The starting design was a 63-residue minibinder that laid its third strand alongside a strand of its target, an HTH MerR-type domain-containing protein from Chromatiaceae. All structures and binding outcomes here were computed, and none was measured.

Target sequence: MQALQLRERAGCAEAERKAWERVGVLVAMRPAAGTGVHAQYDDANLVAALIAMEMKRMGVTASRYAAAFSALHTWLRARSSLDWPRYRVFMAPGRTEFQRSGEPTATALAGFSLDLKPLCARLFGDKRPEPLQRALPLPLGAVR

Starting binder: MLEIDRVRVPRPGDSRPREVIIRLVRGDSSAAFVFLARDEADLLRQLAEVRAEVPGLPIRFRR

In silico complex, binder last:
Amino acid sequence: MQALQLRERAGCAEAERKAWERVGVLVAMRPAAGTGVHAQYDDANLVAALIAMEMKRMGVTASRYAAAFSALHTWLRARSSLDWPRYRVFMAPGRTEFQRSGEPTATALAGFSLDLKPLCARLFGDKRPEPLQRALPLPLGAVR
Amino acid sequence: MLEIDRVRVPRPGDSRPREVIIRLVRGDSSAAFVFLARDEADLLRQLAEVRAEVPGLPIRFRR
């Protein structure tokens, strides 16, 4: 999706989109070029933008979580977006963990937590029905 | 305004850490700060860390 579509769907301002890309909350799949070439974003970026909007609502500075967002992008792209609603994310400035929704908190550190299901329901509206296998294991090394 | 939504302080004789959830008052989102507290001193230490993350928002206990 283009930057304008991302902003409209996430509910963020252009200044926020630019700031988030500068610090690594957003990572364009195709960067903008100066003459009519717009940045392109995927669904993982939209999830990241929605998480950053929730952090903003709670008064959390998303730029402190740049490494956590990097891990988020990697995790989301390693699996089908149909799987994302099954998980809750836990983010600390240097660490990101994922757990199945409904499981008790397992992290030893204080962290920002968010269920992915409401975000995915809000974003996709069942536009991407992909019945596929879940082969990618979640690395346990995300615990610190 | 942030609210401590659920505090499960360990009961006498139960040494398991308890989940503490801090979220926006009247929020319909699952967004929260979450940690495991071993005892009251640990709760207060981690709460201070959360307050450092959100210095502009007051925190209260849910009734």

The binder's Ala32 and Val34 formed backbone hydrogen bonds with target Ser113 and Gly111. Between them, Phe33 lay against a largely hydrophobic patch of target Met58, Val60, Gly111 and Phe112. From the binder's helix, Glu53 made a salt bridge with target Arg64.

The first mutant swapped Ala32 to Gly in the pairing strand and Val54 to Ala in a loop touching target Gly59. The result was a predicted loss. No reliable binding pose emerged, so contacts could not explain it.

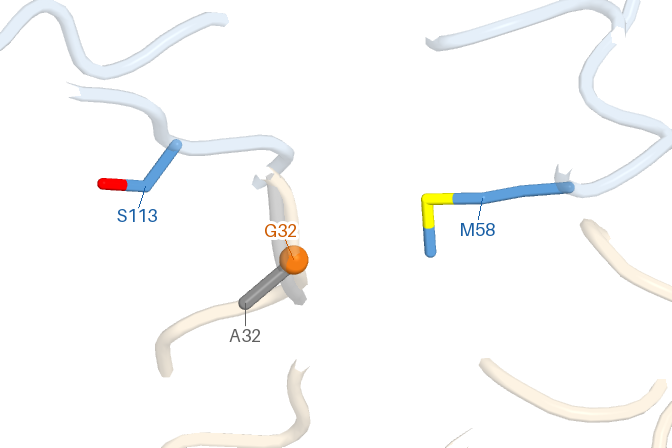
Ala32 to Gly, with the old residue gray, the new one orange, and target Met58 and Ser113 blue. Throughout, dashed lines are the polar contacts of just the one model drawn; a bond that most other predictions lack is treated as absent in the text.

The next combined Leu2 to Tyr, where leucine grazed target Met58, with Ala32 to Asn opposite target Ser113. It was expected to be a far weaker binder than the start. It could not be placed with confidence, and either larger side chain might have been responsible.

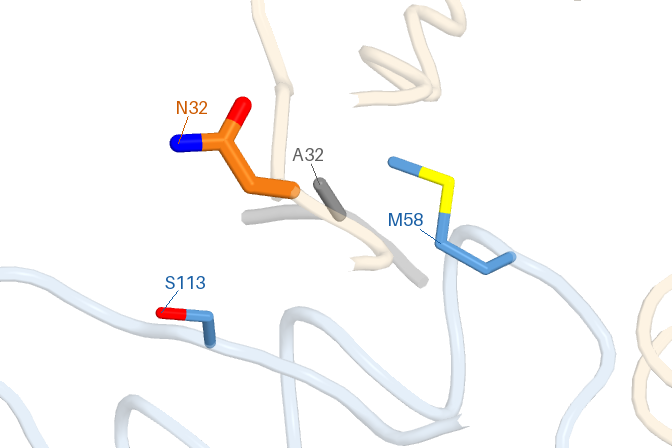
Ala32 to Asn, with target Met58 and Ser113.

Another mutant made the swaps Asp28 to Asn, Glu49 to Val, Val54 to Ala and Leu57 to Gln. The first two sites lacked steady contacts, while Val54 and Leu57 touched target Gly59 and Met58. A large predicted gain made this the current lead. Val49, on the binder's helix, now met target Ala110, and binder Leu36 and Gln46 gained hydrogen bonds to the backbone of target Ala108. Gln57 still touched target Met58, and Ala54 made only glancing contacts. Replacing a charge with valine may have let the target's hydrophobic loop settle against the binder, though no swap was isolated.

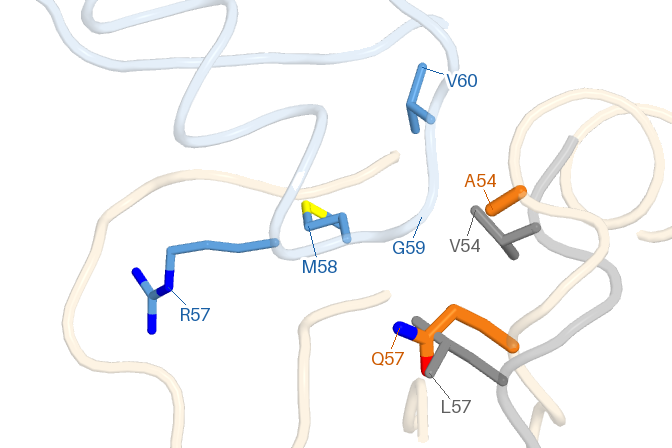
Leu57 to Gln and Val54 to Ala, with target Arg57, Met58, Gly59 and Val60.

On that lead, Ile21 to Val changed a strand residue with no steady partner, and Ser29 to Pro a loop residue hydrogen-bonded to target Glu54. Expected to be a stronger binder, this mutant became the current lead. Pro29 made no lasting contact, but binder Asn28 took over the bond to target Glu54, and Ser30 paired backbones with target Asp115. Proline may have stiffened the loop in a shape that extended the strand pairing.

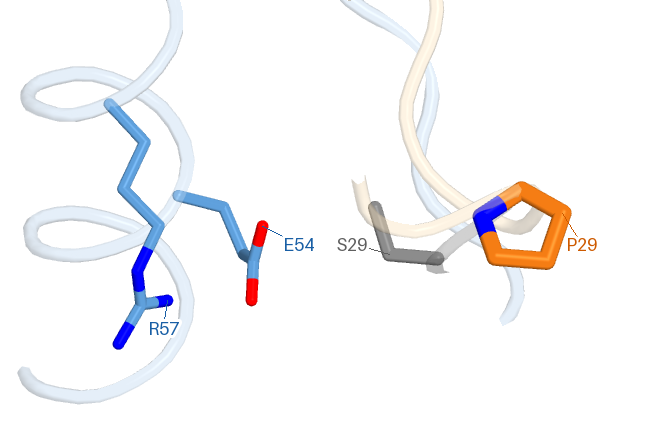
Ser29 to Pro, with target Glu54 and Arg57.

Asn28 to Asp, Ser30 to Thr, Ala32 to Ser and Leu36 to Tyr altered residues bonded to target Glu54, Asp115, Ser113 and Ala108, respectively. The predicted loss was large. Of those bonds, only the one to target Ser113 survived, and Tyr36 bonded to target Thr105 instead. Aspartate may have been repelled by target Glu54, and tyrosine may have fitted the target loop poorly.

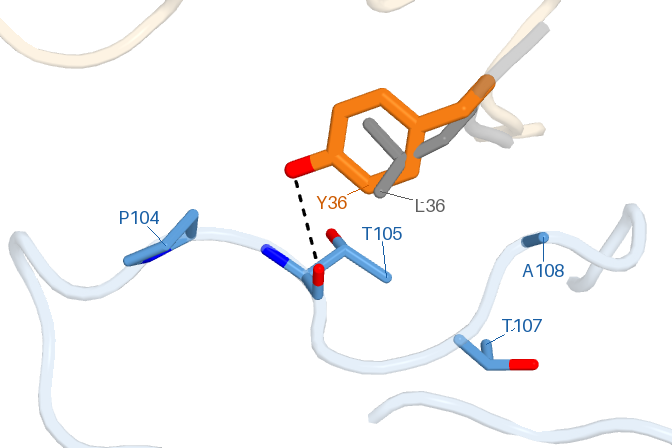
Leu36 to Tyr, with target Pro104, Thr105, Thr107 and Ala108.

Next came Ala31 to Leu, Phe35 to Leu and Glu53 to Asp, whose old partners included target Phe112, Ala110 and Arg64, respectively. A much weaker binder was predicted. The pose shifted, Leu31 met target Glu54, and Leu35 had no steady contact. Asp53 kept the salt bridge but lost target Tyr65 and Pro93, perhaps because it was too short to reach them.

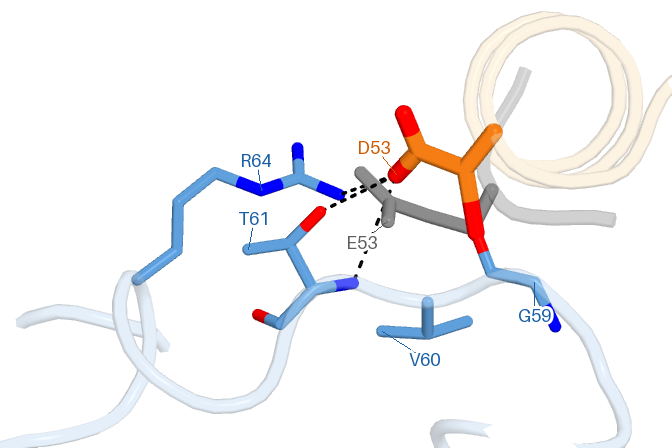
Glu53 to Asp, with the old binder overlaid on the new pose near target Gly59, Val60, Thr61 and Arg64.

Pro12 to His and Gly56 to Asp, at loop sites without steady contacts, accompanied Ala32 to Gly opposite target Ser113. Predicted binding was essentially unchanged, and the current lead stayed. Gly32 retained the backbone bond, which requires no side chain, suggesting that alanine's methyl group was dispensable in this lead.

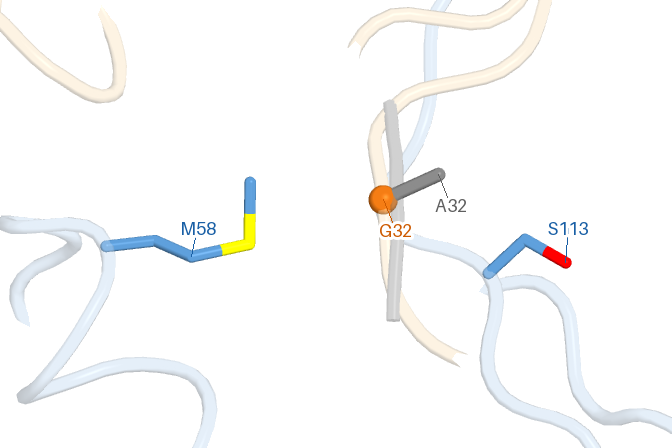
Ala32 to Gly, with target Met58 and Ser113.

Leu24 to Val changed a strand residue resting on target Arg57, while Gln57 to Trp changed one that bonded to that arginine's backbone and touched target Met58. Together they gave a large predicted loss. Both new side chains met target Met58, but neither held the arginine, and hydrophobic bulk apparently did not compensate.

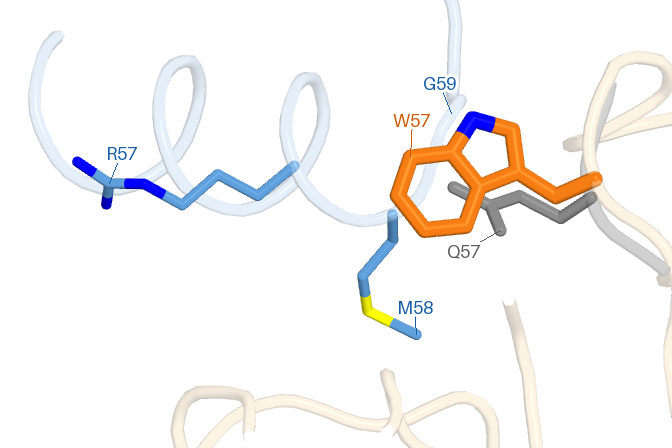
Gln57 to Trp, with target Arg57, Met58 and Gly59.

The following mutant carried Phe33 to His, Phe35 to His, Gln46 to Glu and Ala54 to Gly. Phe33 had covered the hydrophobic patch, Ala54 had brushed it, and Phe35 and Gln46 had held the target loop around Ala110. It was expected to bind far more weakly. No dependable pose was found, plausibly because polar histidines suited these nonpolar surfaces poorly.

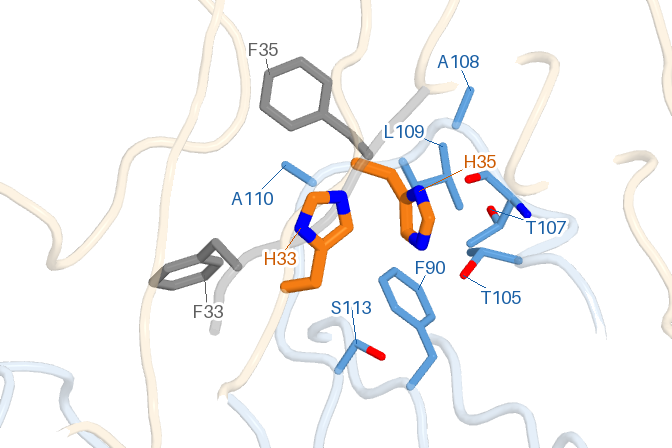
Phe33 to His and Phe35 to His, with target residues including Phe90, Ala110 and Ser113.

Pro12 to His was then paired with Leu44 to Glu in the binder's helix, neither site having a steady target partner. The prediction hardly moved, and the swaps were not kept. The new residues likewise stayed out of the interface.

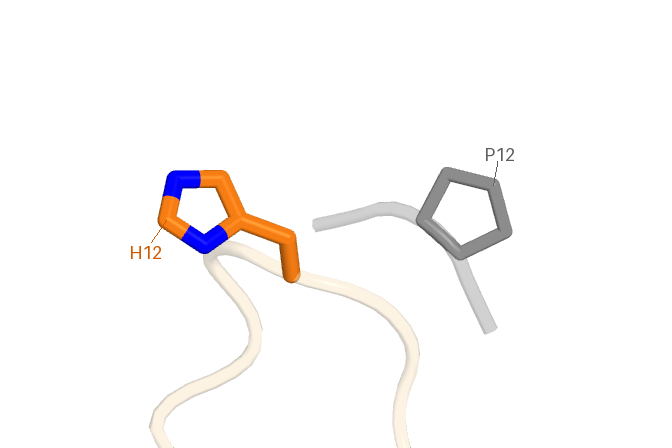
Pro12 to His, with the old binder overlaid on the new pose and no target residue nearby.

Arg6 to Ser in the first strand, with Val9 to Pro and Pro17 to Arg in the following loop, also changed residues lacking steady contacts. This brought a predicted gain, and the mutant became the current lead. None of the new residues engaged the target, but binder Arg11 now rested on target Pro104. A reshaped loop was one possible explanation.

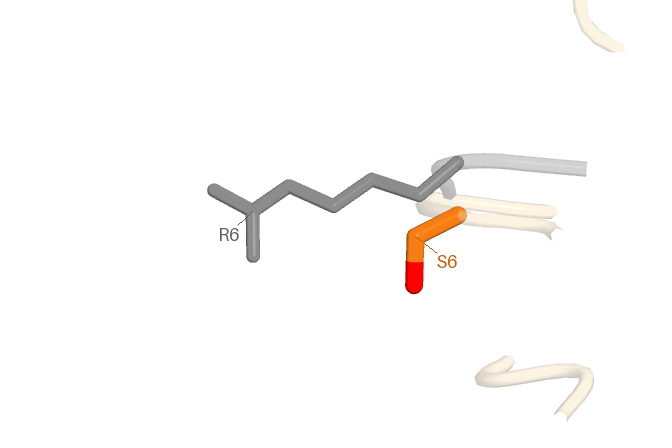
Arg6 to Ser, with no target residue close enough to draw.

Arg11 to His, Ala31 to Lys, Leu36 to Val and Pro55 to Glu followed. The old residues had touched target Pro104, Phe112, the loop around Ala108 and, faintly, Gly59. The outcome was a steep predicted loss. With no trustworthy pose, the cause was uncertain, though a long, charged lysine might have been hard to accommodate against target Phe112.

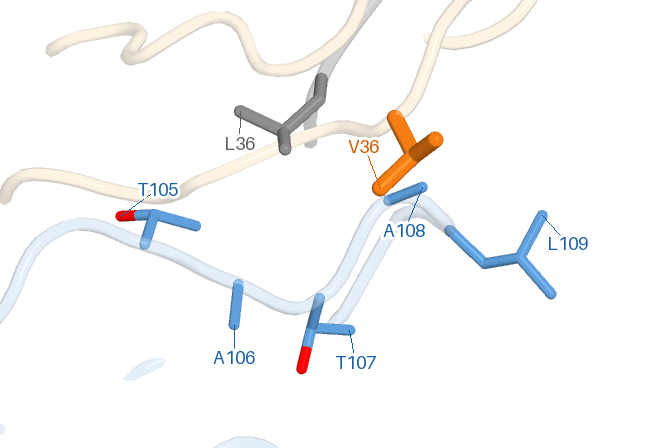
Leu36 to Val, overlaid on the earlier pose beside target Thr105 through Leu109.

Another mutant joined Asn28 to Leu and Ser30 to Val, at the bonds to target Glu54 and Asp115, with Glu53 to Phe at the salt bridge and Ala54 to Val beside target Gly59. It was expected to be a much weaker binder. Val30 kept its backbone bond, and Val30, Phe53 and Val54 all found packing partners. However, Leu28 lost the bond to target Glu54, and Phe53 those to target Arg64 and Tyr65. Packing seemingly could not replace these polar links.

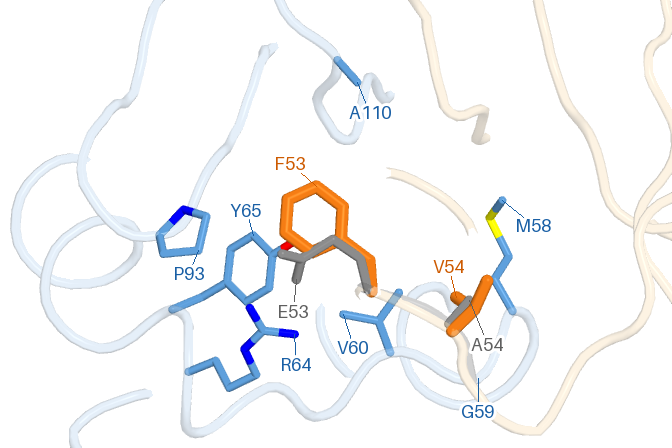
Glu53 to Phe and Ala54 to Val, with the old binder overlaid on the new pose near target Gly59, Val60, Arg64, Tyr65 and Pro93.

Ala32 to Arg, Phe33 to Leu and Leu36 to Phe changed the strand where it met target Ser113, the hydrophobic patch and target Ala108. A large predicted loss followed. In a shifted pose, Arg32 sat near target Arg88, Leu33 no longer reached target Gly111, and Phe36 lacked leucine's backbone bond. Charge repulsion and altered fit may both have contributed.

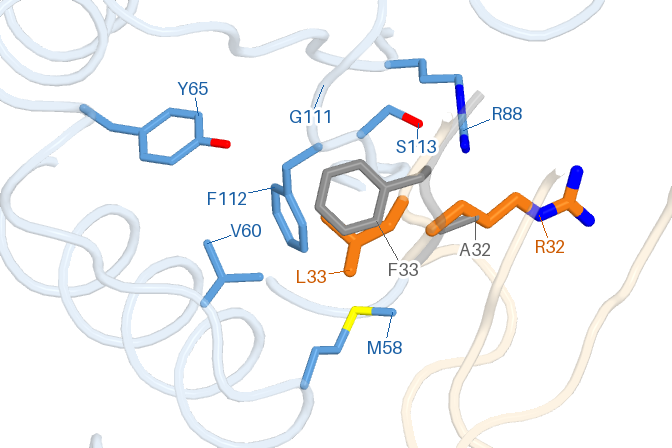
Phe33 to Leu and Ala32 to Arg, with target residues including Met58, Val60, Arg88 and Phe112.

Glu19 to Tyr, Ser30 to His, Val34 to Ile and Gln46 to Tyr replaced partners of target Thr105, Asp115, Phe90 and the loop from Ala108 to Ala110, respectively. Predicted binding fell sharply. Backbone pairing persisted, but Ile34 lost target Phe90, and neither tyrosine reproduced its predecessor's hydrogen bonds, which probably loosened the hold on the target loop.

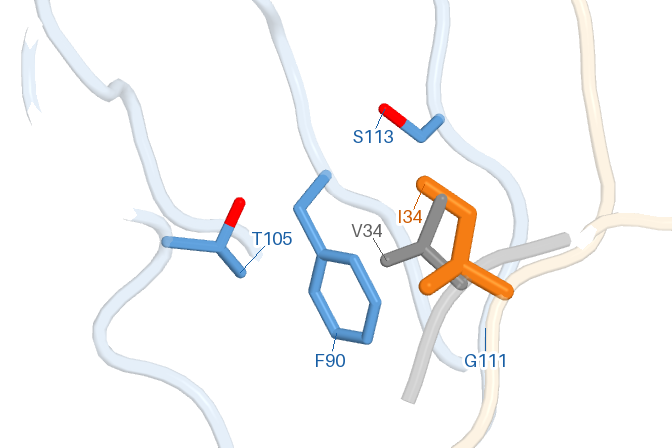
Val34 to Ile, with target Phe90, Thr105, Gly111 and Ser113.

Val34 to Leu, Phe35 to Thr and Leu36 to Val altered neighbors that had touched target Phe90, Ala110 and Ala108. This mutant was expected to be far weaker than the current lead. Leu34 lost target Phe90, Thr35 bonded to target Ala108, and Val36 paired with target Thr107 instead. The rearranged pairing may have suited the loop less well.

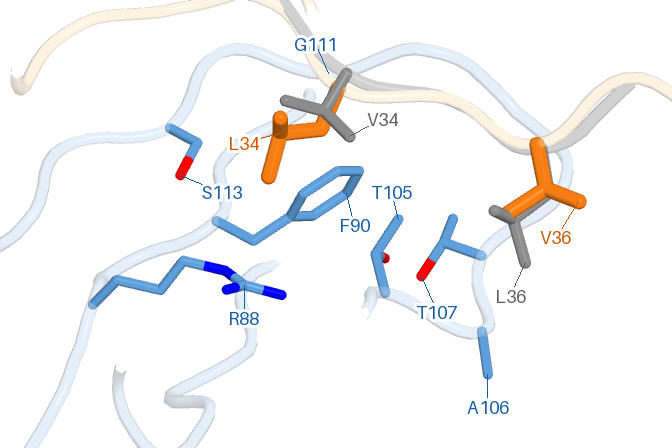
Val34 to Leu and Leu36 to Val, with target residues including Arg88, Phe90, Thr105 and Thr107.

The best design, a large predicted gain over the start, therefore carried Arg6 to Ser, Val9 to Pro, Pro17 to Arg, Ile21 to Val, Asp28 to Asn, Ser29 to Pro, Glu49 to Val, Val54 to Ala and Leu57 to Gln.

Final binder: MLEIDSVRPPRPGDSRRREVVIRLVRGNPSAAFVFLARDEADLLRQLAVVRAEAPGQPIRFRR

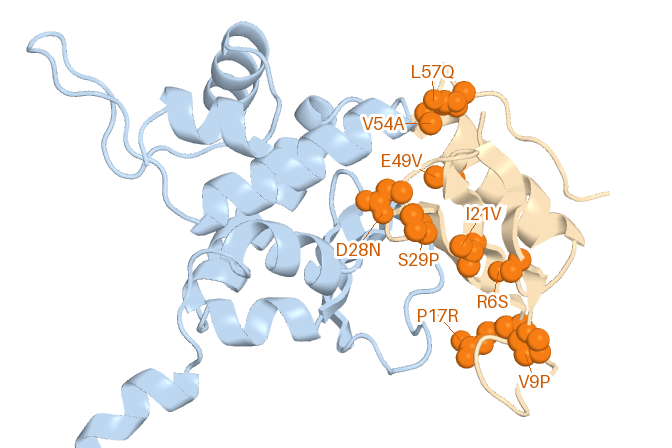
The final complex, with the target pale blue, the binder pale orange and the changed side chains as orange spheres.

The predictions favored a binder whose residues 30 to 36 paired backbones with the target from Asp115 to Ala108. That stretch did best with small residues at 31 and 32, phenylalanines at 33 and 35 on nonpolar surfaces, valine at 34 against target Phe90, and leucine at 36 against the target loop, which binder Val49 also touched. Around this core, they favored polar binder side chains with matching partners: Glu19 with target Thr105, Asn28 with target Glu54, Gln46 with the target loop's backbone, and Glu53 with target Arg64 and Tyr65. Binder Leu24 and Gln57 covered the target helix at Arg57 and Met58. Because swaps came in groups, each preference remained an inference, but the predictions argued against bulk or positive charge at 31 and 32, polar replacements for the phenylalanines, and trading hydrogen bonds for hydrophobic bulk.